User: What chemical problem does this site on the WGR domain-containing protein from Enterobacterales pose for an antibody Fv?
Target: MPRFEKGTRFYTLTLEQDLLGDWVVVTVYGRTGSSLGQVRIHAFPDKGEAQRYFDAECVRRLKRGYLSASS
Starting design: VH: DVKLVESGGGLVKPGGSLKLSCAASGFKGSGPLQSWVRQTPEKRLEWVAIILDRLGLDYYSDSVKGRFTISRDNAKNTLYLQMSSLKSEDTAMYYCTRTRYRRGGTFGMDYWGQGTSVTVSS VL: DIQMTQSPASLSASVGETVTITCRASGNIDDYLAWYQQKQGKSPQLLVYNANNLADGVPSRFSGSGSGTQYSLKINSLQPEDFGSYYCQHLYQFPYTFGGGTKLEIK

Backbone model:
């Protein structure tokens, strides 16, 4: 489960199955210490497409100056 | 035949504790968003808490933060709400909910249980 | 927190009439807006998600519209089974607040 941080901003995401078995990328972002986080969910026809989106989002965070904080 | 069933409600005095359960059946997975919503005697709906279990995140409304804990048992596909330091204003019907993803949009609370009643009274 | 102001609080209408319920958000919610119907003694049911998409099985006489901070639910040709309460909710960011509800009574 990767986590990315830039100053007080965070961005984290996971790949999982929805209630009906569809593959989704769940993203959560906001500011550390705030209760005002946002959730966005992206569905894909298969796991391979979901994985490509997931990987691209991770690369995009690094290009935007976020630092990996994954454990 | 998807189904959510809440239990664990009851009558309790102020300062008391209750643990609510929500058993899920017929779903193929746990889903990304699982929450508790309550309905007051005045019929107002209040969002209480949400868990994003795979991300290790949970969020609470300010009115319950520090007193309520949302959790899951993934093996049982069961959502919990541990309530402590209960107040009269916590009196409500408590629903568990789950969200389904759709390609035209990402949000709505698609599935609701029947509710379990909590009354906090002296 | 984003607050939802729903109006009217109650409404009486006859079968066959068209009614409109409105919600105003205190900040932009980018169409992350849901509508629910609650019949007496039942739990809420999703009617509309993302402002203007009908949930499965919802009759086409229901429609959602709006953008930004102003949203509406319209019920054309009201039927006896449509009476009950209606709620909006934003899902733009936590907390996911609800409107105060509209009780729809049929004359």
């Amino acid at each position: 489960m990767p986590r990315f941080e830039k100053g007080t901003r965070f961005y984290t995401l996971t790949l999982e199955q929805d209630l009906l078995g569809d593959w989704v990328v769940v993203t959560v972002y906001g500011r550390t210490g705030s209760s005002l986080g946002q959730v966005r969910i992206h569905a894909f026809p298969d796991k391979g497409e979901a994985q490509r989106y997931f990987d691209a989002e991770c690369v995009r965070r690094l290009k935007r100056g976020y630092l990996s904080a994954s454990s | 035949d998807v189904k959510l069933v809440e239990s664990g409600g009851g009558l309790v005095k102020p300062g008391g504790s209750l643990k609510l359960s929500c058993a899920a059946s017929g779903f193929k997975g746990s889903g990304p968003l699982q929450s508790w919503v309550r309905q007051t005697p005045e019929k107002r709906l209040e969002w209480v808490a949400i868990i994003l279990d795979r991300l290790g995140l949970d969020y609470y409304s300010d009115s319950v933060k520090g007193r309520f804990t949302i959790s899951r048992d993934n093996a049982k596909n069961t959502l919990y709400l541990q309530m402590s330091s209960l107040k009269s204003e916590d009196t409500a019907m408590y629903y568990c909910t789950r969200t389904r993803y759709r390609r035209g949009g990402t949000f709505g609370m698609d599935y609701w249980g029947q509710g379990t009643s909590v009354t906090v009274s002296s | 927190d984003i607050q939802m102001t729903q109006s009217p609080a109650s409404l009486s209408a006859s079968v066959g009439e068209t009614v409109t319920i409105t919600c105003r958000a205190s900040g932009n919610i980018d169409d992350y807006l849901a509508w629910y119907q609650q019949k007496q003694g039942k739990s809420p049911q999703l009617l509309v998600y993302n402002a203007n998409n009908l949930a499965d099985g919802v009759p086409s006489r229901f429609s959602g519209s709006g953008s930004g901070t102003q949203y509406s639910l319209k019920i054309n040709s009201l039927q006896p089974e449509d009476f009950g309460s209606y709620y909006c909710q934003h899902l733009y960011q936590f907390p996911y607040t609800f409107g105060g509800g509209t009780k729809l009574e049929i004359k």

Expert: The binder has to cover greasy side chains while accommodating the charges beside them. The target's strands expose V26, V28, V39 and I41, with acidic E16 and D18 and basic R40 nearby, and a loop presents L19 and L20. All structures and outcomes here are computed predictions, with no assay behind them. Numbering is sequential along each chain. Residues marked VH or VL are the binder's, and the rest are the target's.

User: With the starting design as the parent, which way does affinity move with VH G31A?

Expert: It is predicted to stay put. In CDR-H1, glycine grazes E16 and L19, whereas alanine rests against L19. VH S30 gains a hydrogen bond to E16, but VH P32 leaves V26 and VH Y111 leaves L19, so gains and losses may cancel.

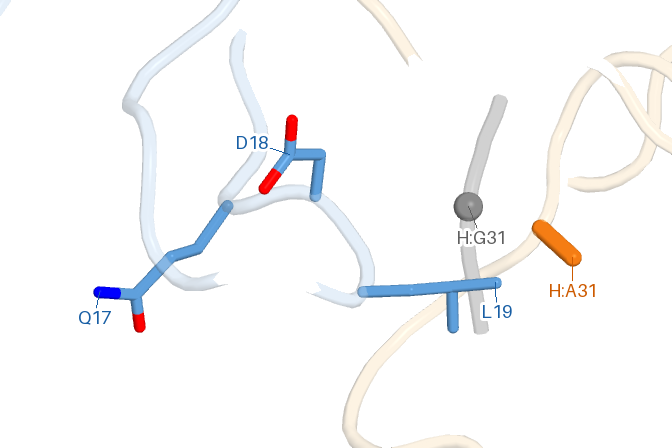
VH G31A near Q17, D18 and L19, with old side chains gray, new ones orange and target residues blue. The close-ups each come from a single predicted structure, whose polar contacts are dashed; the text goes by what most predictions agree on, which may be fewer bonds.

User: Does VH G29I with VH L55R outperform the parent?

Expert: No, it is predicted to underperform. VH G29 in CDR-H1 skims D18 and L19, while VH L55 in CDR-H2 nestles among M1, T12, L13, T14 and V28. The variant has no reliable pose. A charge may suit that largely nonpolar patch poorly, though either substitution could be responsible.

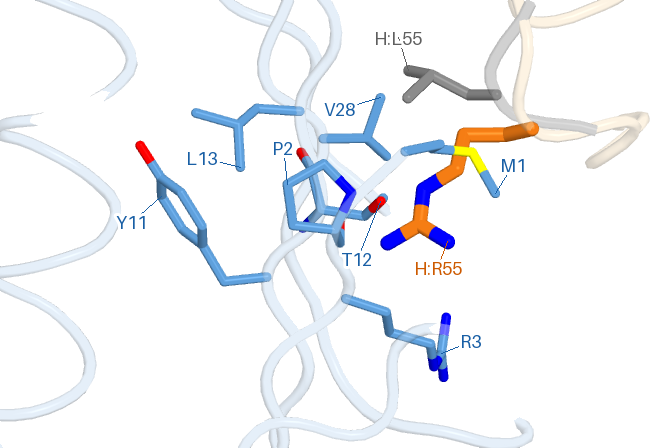
VH L55R, laid onto the parent's pose, near M1, T12, L13 and V28.

User: What is the expected effect of VL Y32D?

Expert: It is expected to diminish binding. This CDR-L1 tyrosine lies against R40 and hydrogen-bonds to it. Aspartate offers an opposite charge, yet no convincing pose emerges, suggesting that a ring serves this arginine better than a short acid.

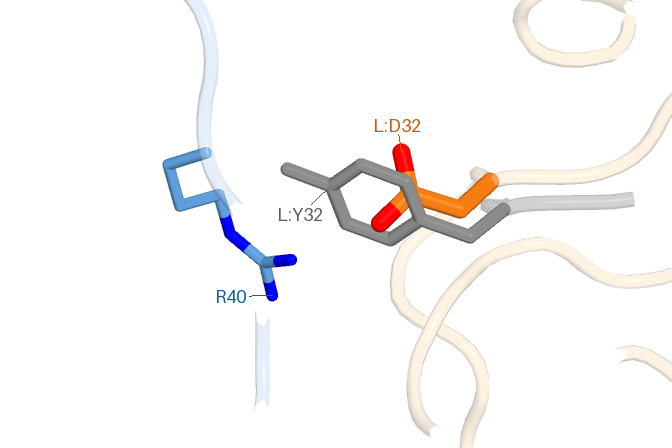
VL Y32D beside R40.

User: Is VL Y96L predicted to bind more strongly?

Expert: No, it appears to bind far more weakly. The CDR-L3 tyrosine only brushes V39, and the leucine variant cannot be placed confidently. So light a contact does not explain the loss; the ring may support neighbouring loops.

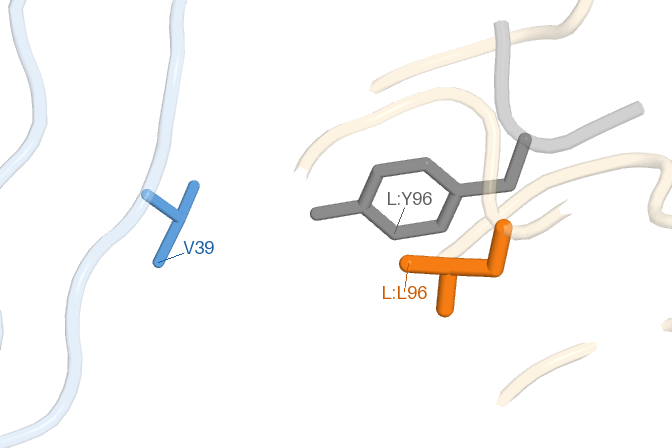
VL Y96L near V39.

User: What does VH L52I with VH T99F do to binding?

Expert: The pair strengthens predicted binding, and this design becomes the parent. In CDR-H2, leucine's contact with V39 gives way to isoleucine's lighter touch across V26, V28 and V39. In CDR-H3, VH position 99 grazes L19 before and after. These contacts do not explain the gain, and neither substitution can be credited alone.

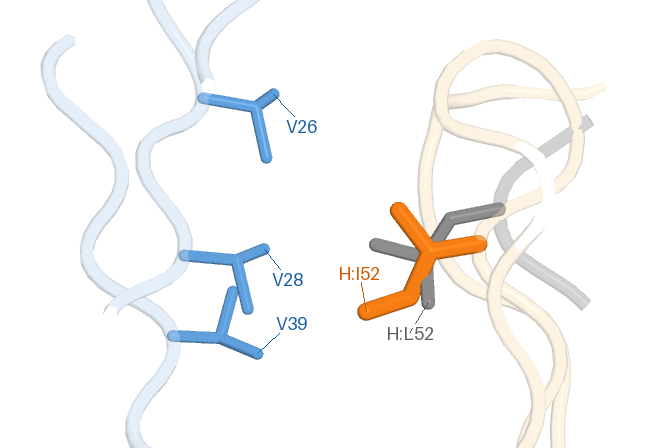
VH L52I near V26, V28 and V39.

User: Should VH Y59V go into affinity maturation?

Expert: No, it is predicted to undermine binding. The CDR-H2 tyrosine leans on S35 in a target loop, while valine makes no lasting contact, probably because it is too short.

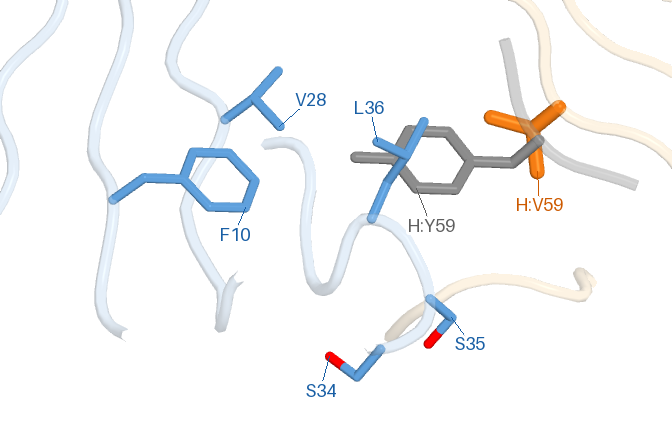
VH Y59V near S34, S35 and L36.

User: Where does affinity go with VH Y59L and VL Y92L together?

Expert: Sharply downward, by prediction. In the parent, VH Y59 meets S35, and VL Y92 in CDR-L3 forms a backbone hydrogen bond to R40. Leucine could in principle keep a backbone bond, but no trustworthy pose remains. Losing either ring could contribute.

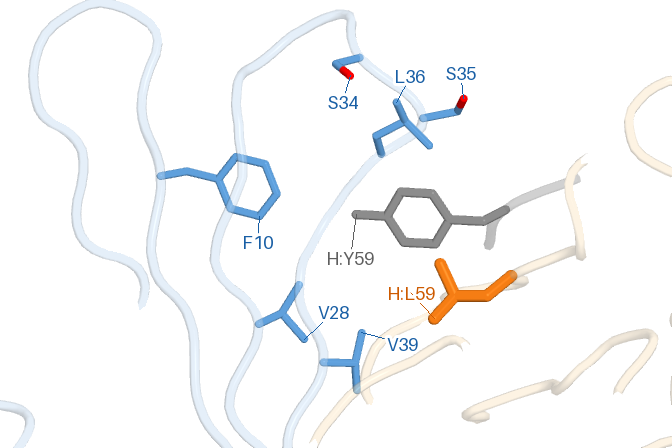
VH Y59L near S35, L36 and V39.

User: Does VH L55F with VL F94W beat the parent?

Expert: No, its predicted binding is weaker. VH F55 keeps the leucine's partners and adds V26. VL W94 in CDR-L3 keeps the backbone hydrogen bond with G37 and contact with G37 and V39, adding Q38. VH I52 also settles onto V28. The added contacts leave the loss unexplained, though a larger side chain may fit less comfortably at either position.

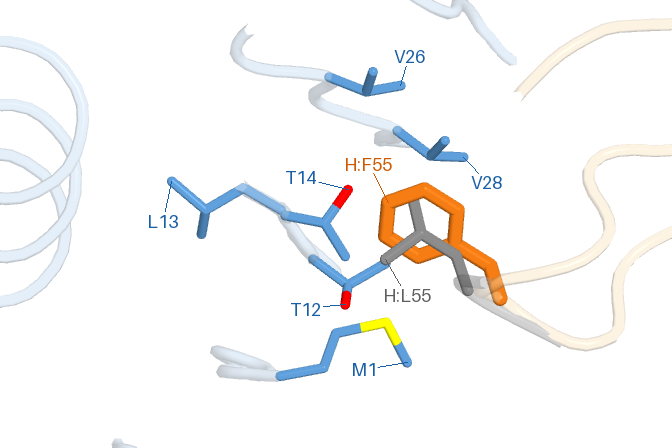
VH L55F among M1, T12, L13, T14, V26 and V28.

User: In short, what should VH L33M with VL Y96G do?

Expert: It is expected to diminish binding greatly. VH L33 in CDR-H1 covers V39 and I41, and VL Y96 brushes V39; the variant finds no dependable pose. Losing the tyrosine ring fits the earlier VL Y96L result, but methionine's share is unknown.

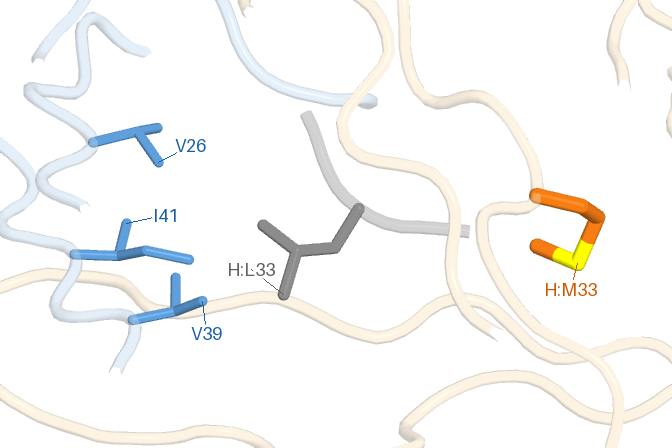
VH L33M, laid onto the parent's pose, near V26, V39 and I41.

User: Is VH G31L predicted to bind more tightly?

Expert: No, it appears comparable, so the parent stays. Leucine lies against L19, which glycine only skims. VH I52 gains contact with V28 and V39, and VH Y101 hydrogen-bonds to D18, but VH P32 loses V26 and VH R100 loses L20. As with alanine, contacts seem merely to be traded.

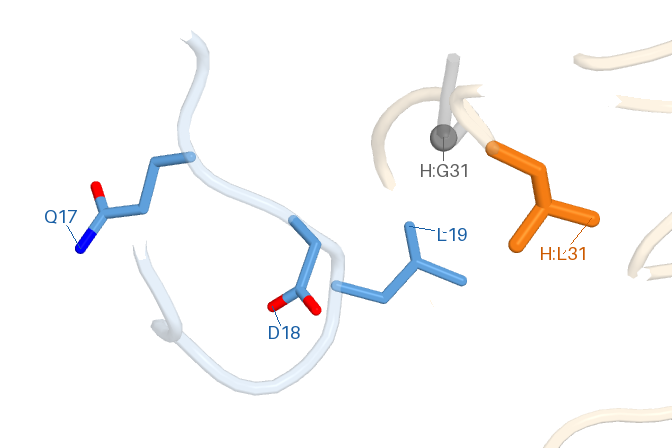
VH G31L near Q17, D18 and L19.

User: How does VH P32Y affect binding?

Expert: It greatly weakens predicted binding. The CDR-H1 proline sits against E16 and V26, whereas tyrosine holds no steady contact. VH F27 loses L19 and VH R100 loses L20. A new salt bridge from VH R54 to E16 does not compensate, nor do contacts from VH Y59 to V28 and VH D62 to S35. Proline's compact, rigid ring may set the loop's shape.

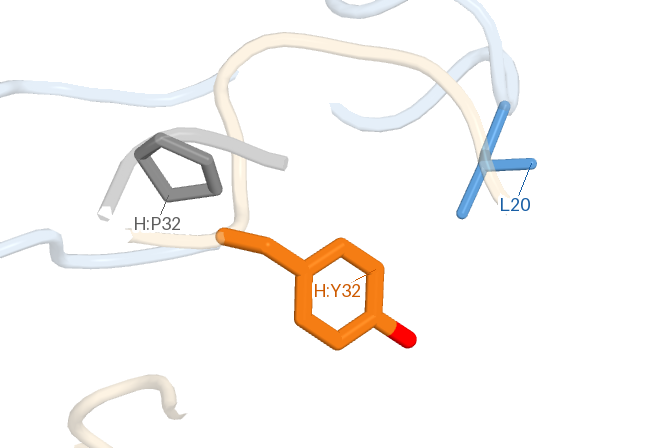
VH P32Y and L20, with the old binder laid onto the new pose.

User: Does VL Y32H belong in affinity maturation?

Expert: It is optional, as predicted binding is about the same; the parent keeps tyrosine. Histidine loses the hydrogen bond but still lies against R40. Set beside the aspartate result, this suggests the ring matters more than the bond.

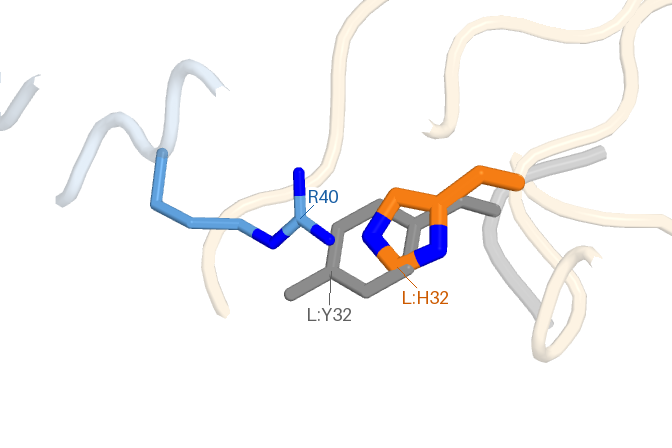
VL Y32H beside R40.

User: Which direction does affinity take with VH L33Y and VH Y101F?

Expert: It is predicted to fall steeply. In the parent, VH L33 covers V39 and I41, while VH Y101 in CDR-H3 meets D18, V24 and I41. The variant lacks a credible pose. Tyrosine may crowd the leucine's space, but the substitutions cannot be separated.

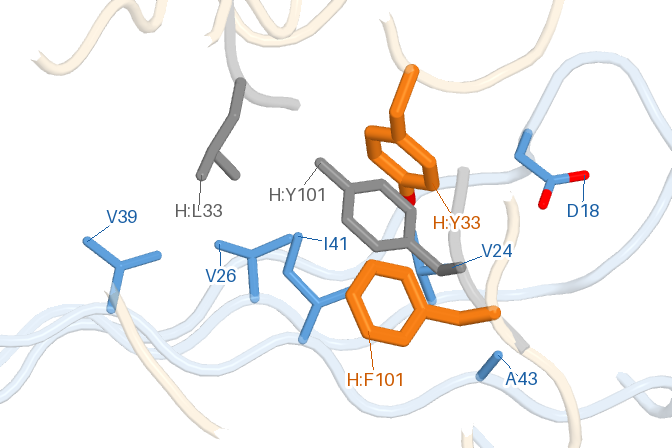
VH Y101F and VH L33Y near D18, V24, V26, V39 and I41.

User: Does VH L57K outperform the parent?

Expert: No, it is predicted to underperform badly. The CDR-H2 leucine rests on V28, and with lysine the pose becomes uncertain. A charge is probably costly against this hydrophobic spot.

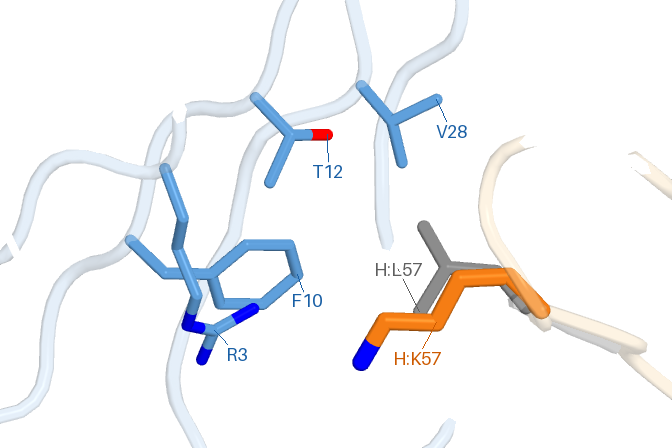
VH L57K near R3, F10, T12 and V28.

User: What effect is expected from VH G29K with VH R54K?

Expert: The pair is expected to enhance binding and passes into the new parent. Where glycine grazes L19, VH K29 contacts Q17 and forms a backbone-to-backbone hydrogen bond with L19. In CDR-H2, VH K54 lies against E16 as arginine does, and VH Y59 gains G37. The new bond may help, and lysines suit this acidic edge, but neither substitution is isolated.

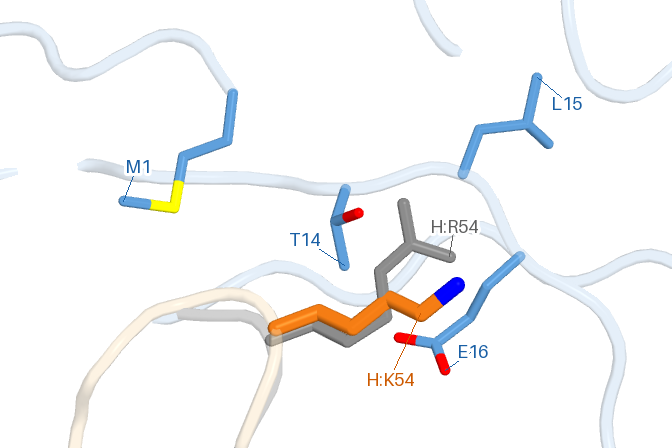
VH R54K near M1, T14, L15 and E16.

User: Is VH Y101A predicted to bind more strongly?

Expert: Yes, it appears to, and the substitution is kept. Alanine retains contact with I41 but gives up the tyrosine's D18 and V24, while VH K29 now reaches D18. Removing the ring may let the lysine approach that acidic residue.

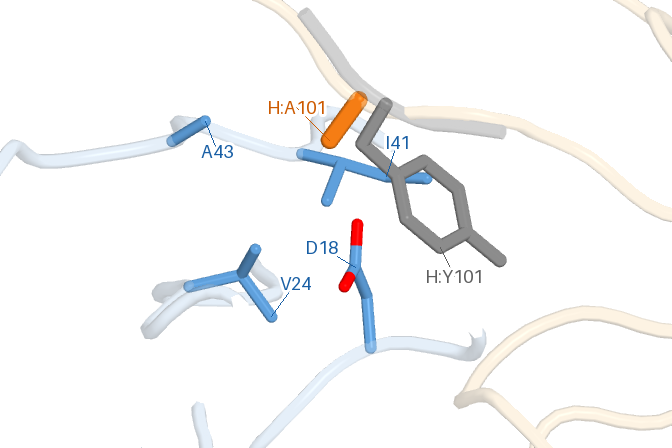
VH Y101A near D18, V24, I41 and A43.

User: Which design is best overall?

Expert: The one carrying VH G29K, L52I, R54K, T99F and Y101A, with VL unchanged. It has a confidently modelled interface and is predicted to bind far better than the starting design.
Final design: VH: DVKLVESGGGLVKPGGSLKLSCAASGFKKSGPLQSWVRQTPEKRLEWVAIIIDKLGLDYYSDSVKGRFTISRDNAKNTLYLQMSSLKSEDTAMYYCTRFRARRGGTFGMDYWGQGTSVTVSS VL: DIQMTQSPASLSASVGETVTITCRASGNIDDYLAWYQQKQGKSPQLLVYNANNLADGVPSRFSGSGSGTQYSLKINSLQPEDFGSYYCQHLYQFPYTFGGGTKLEIK

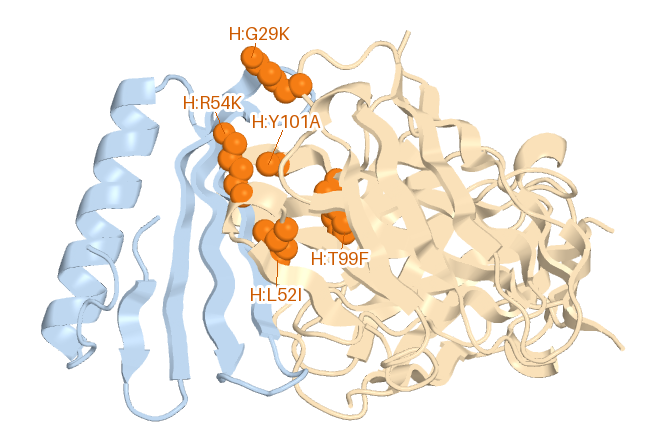
The final complex, with the target pale blue, the binder pale orange and side chains that differ from the start as orange spheres.

User: What does this target want from a binder?

Expert: The predictions favor moderate-sized hydrophobic side chains over the strands: VH L33 on V39 and I41, VH L55 around T12 to T14 and V28, and VH L57 on V28. The evidence is cleanest for VH L57, since the others change only in pairs.

Along the acidic edge, they favor compact VH P32, VH K29 and K54 introduced together, and a small residue at VH 101. Backbone hydrogen bonds tie VH K28 and K29 to L19, VH R102 to A43, and VL F94 to G37. Rings are preferred at VH 59, VL 96 and VL 32, where tyrosine or histidine can meet R40.

They argue against lysine at VH 57, aspartate at VL 32, tyrosine at VH 32, and aliphatic replacements for VH Y59 or VL Y96. Extra bulk at VH 31, or at VH 55 and VL 94 together, makes new contacts without improving predicted binding.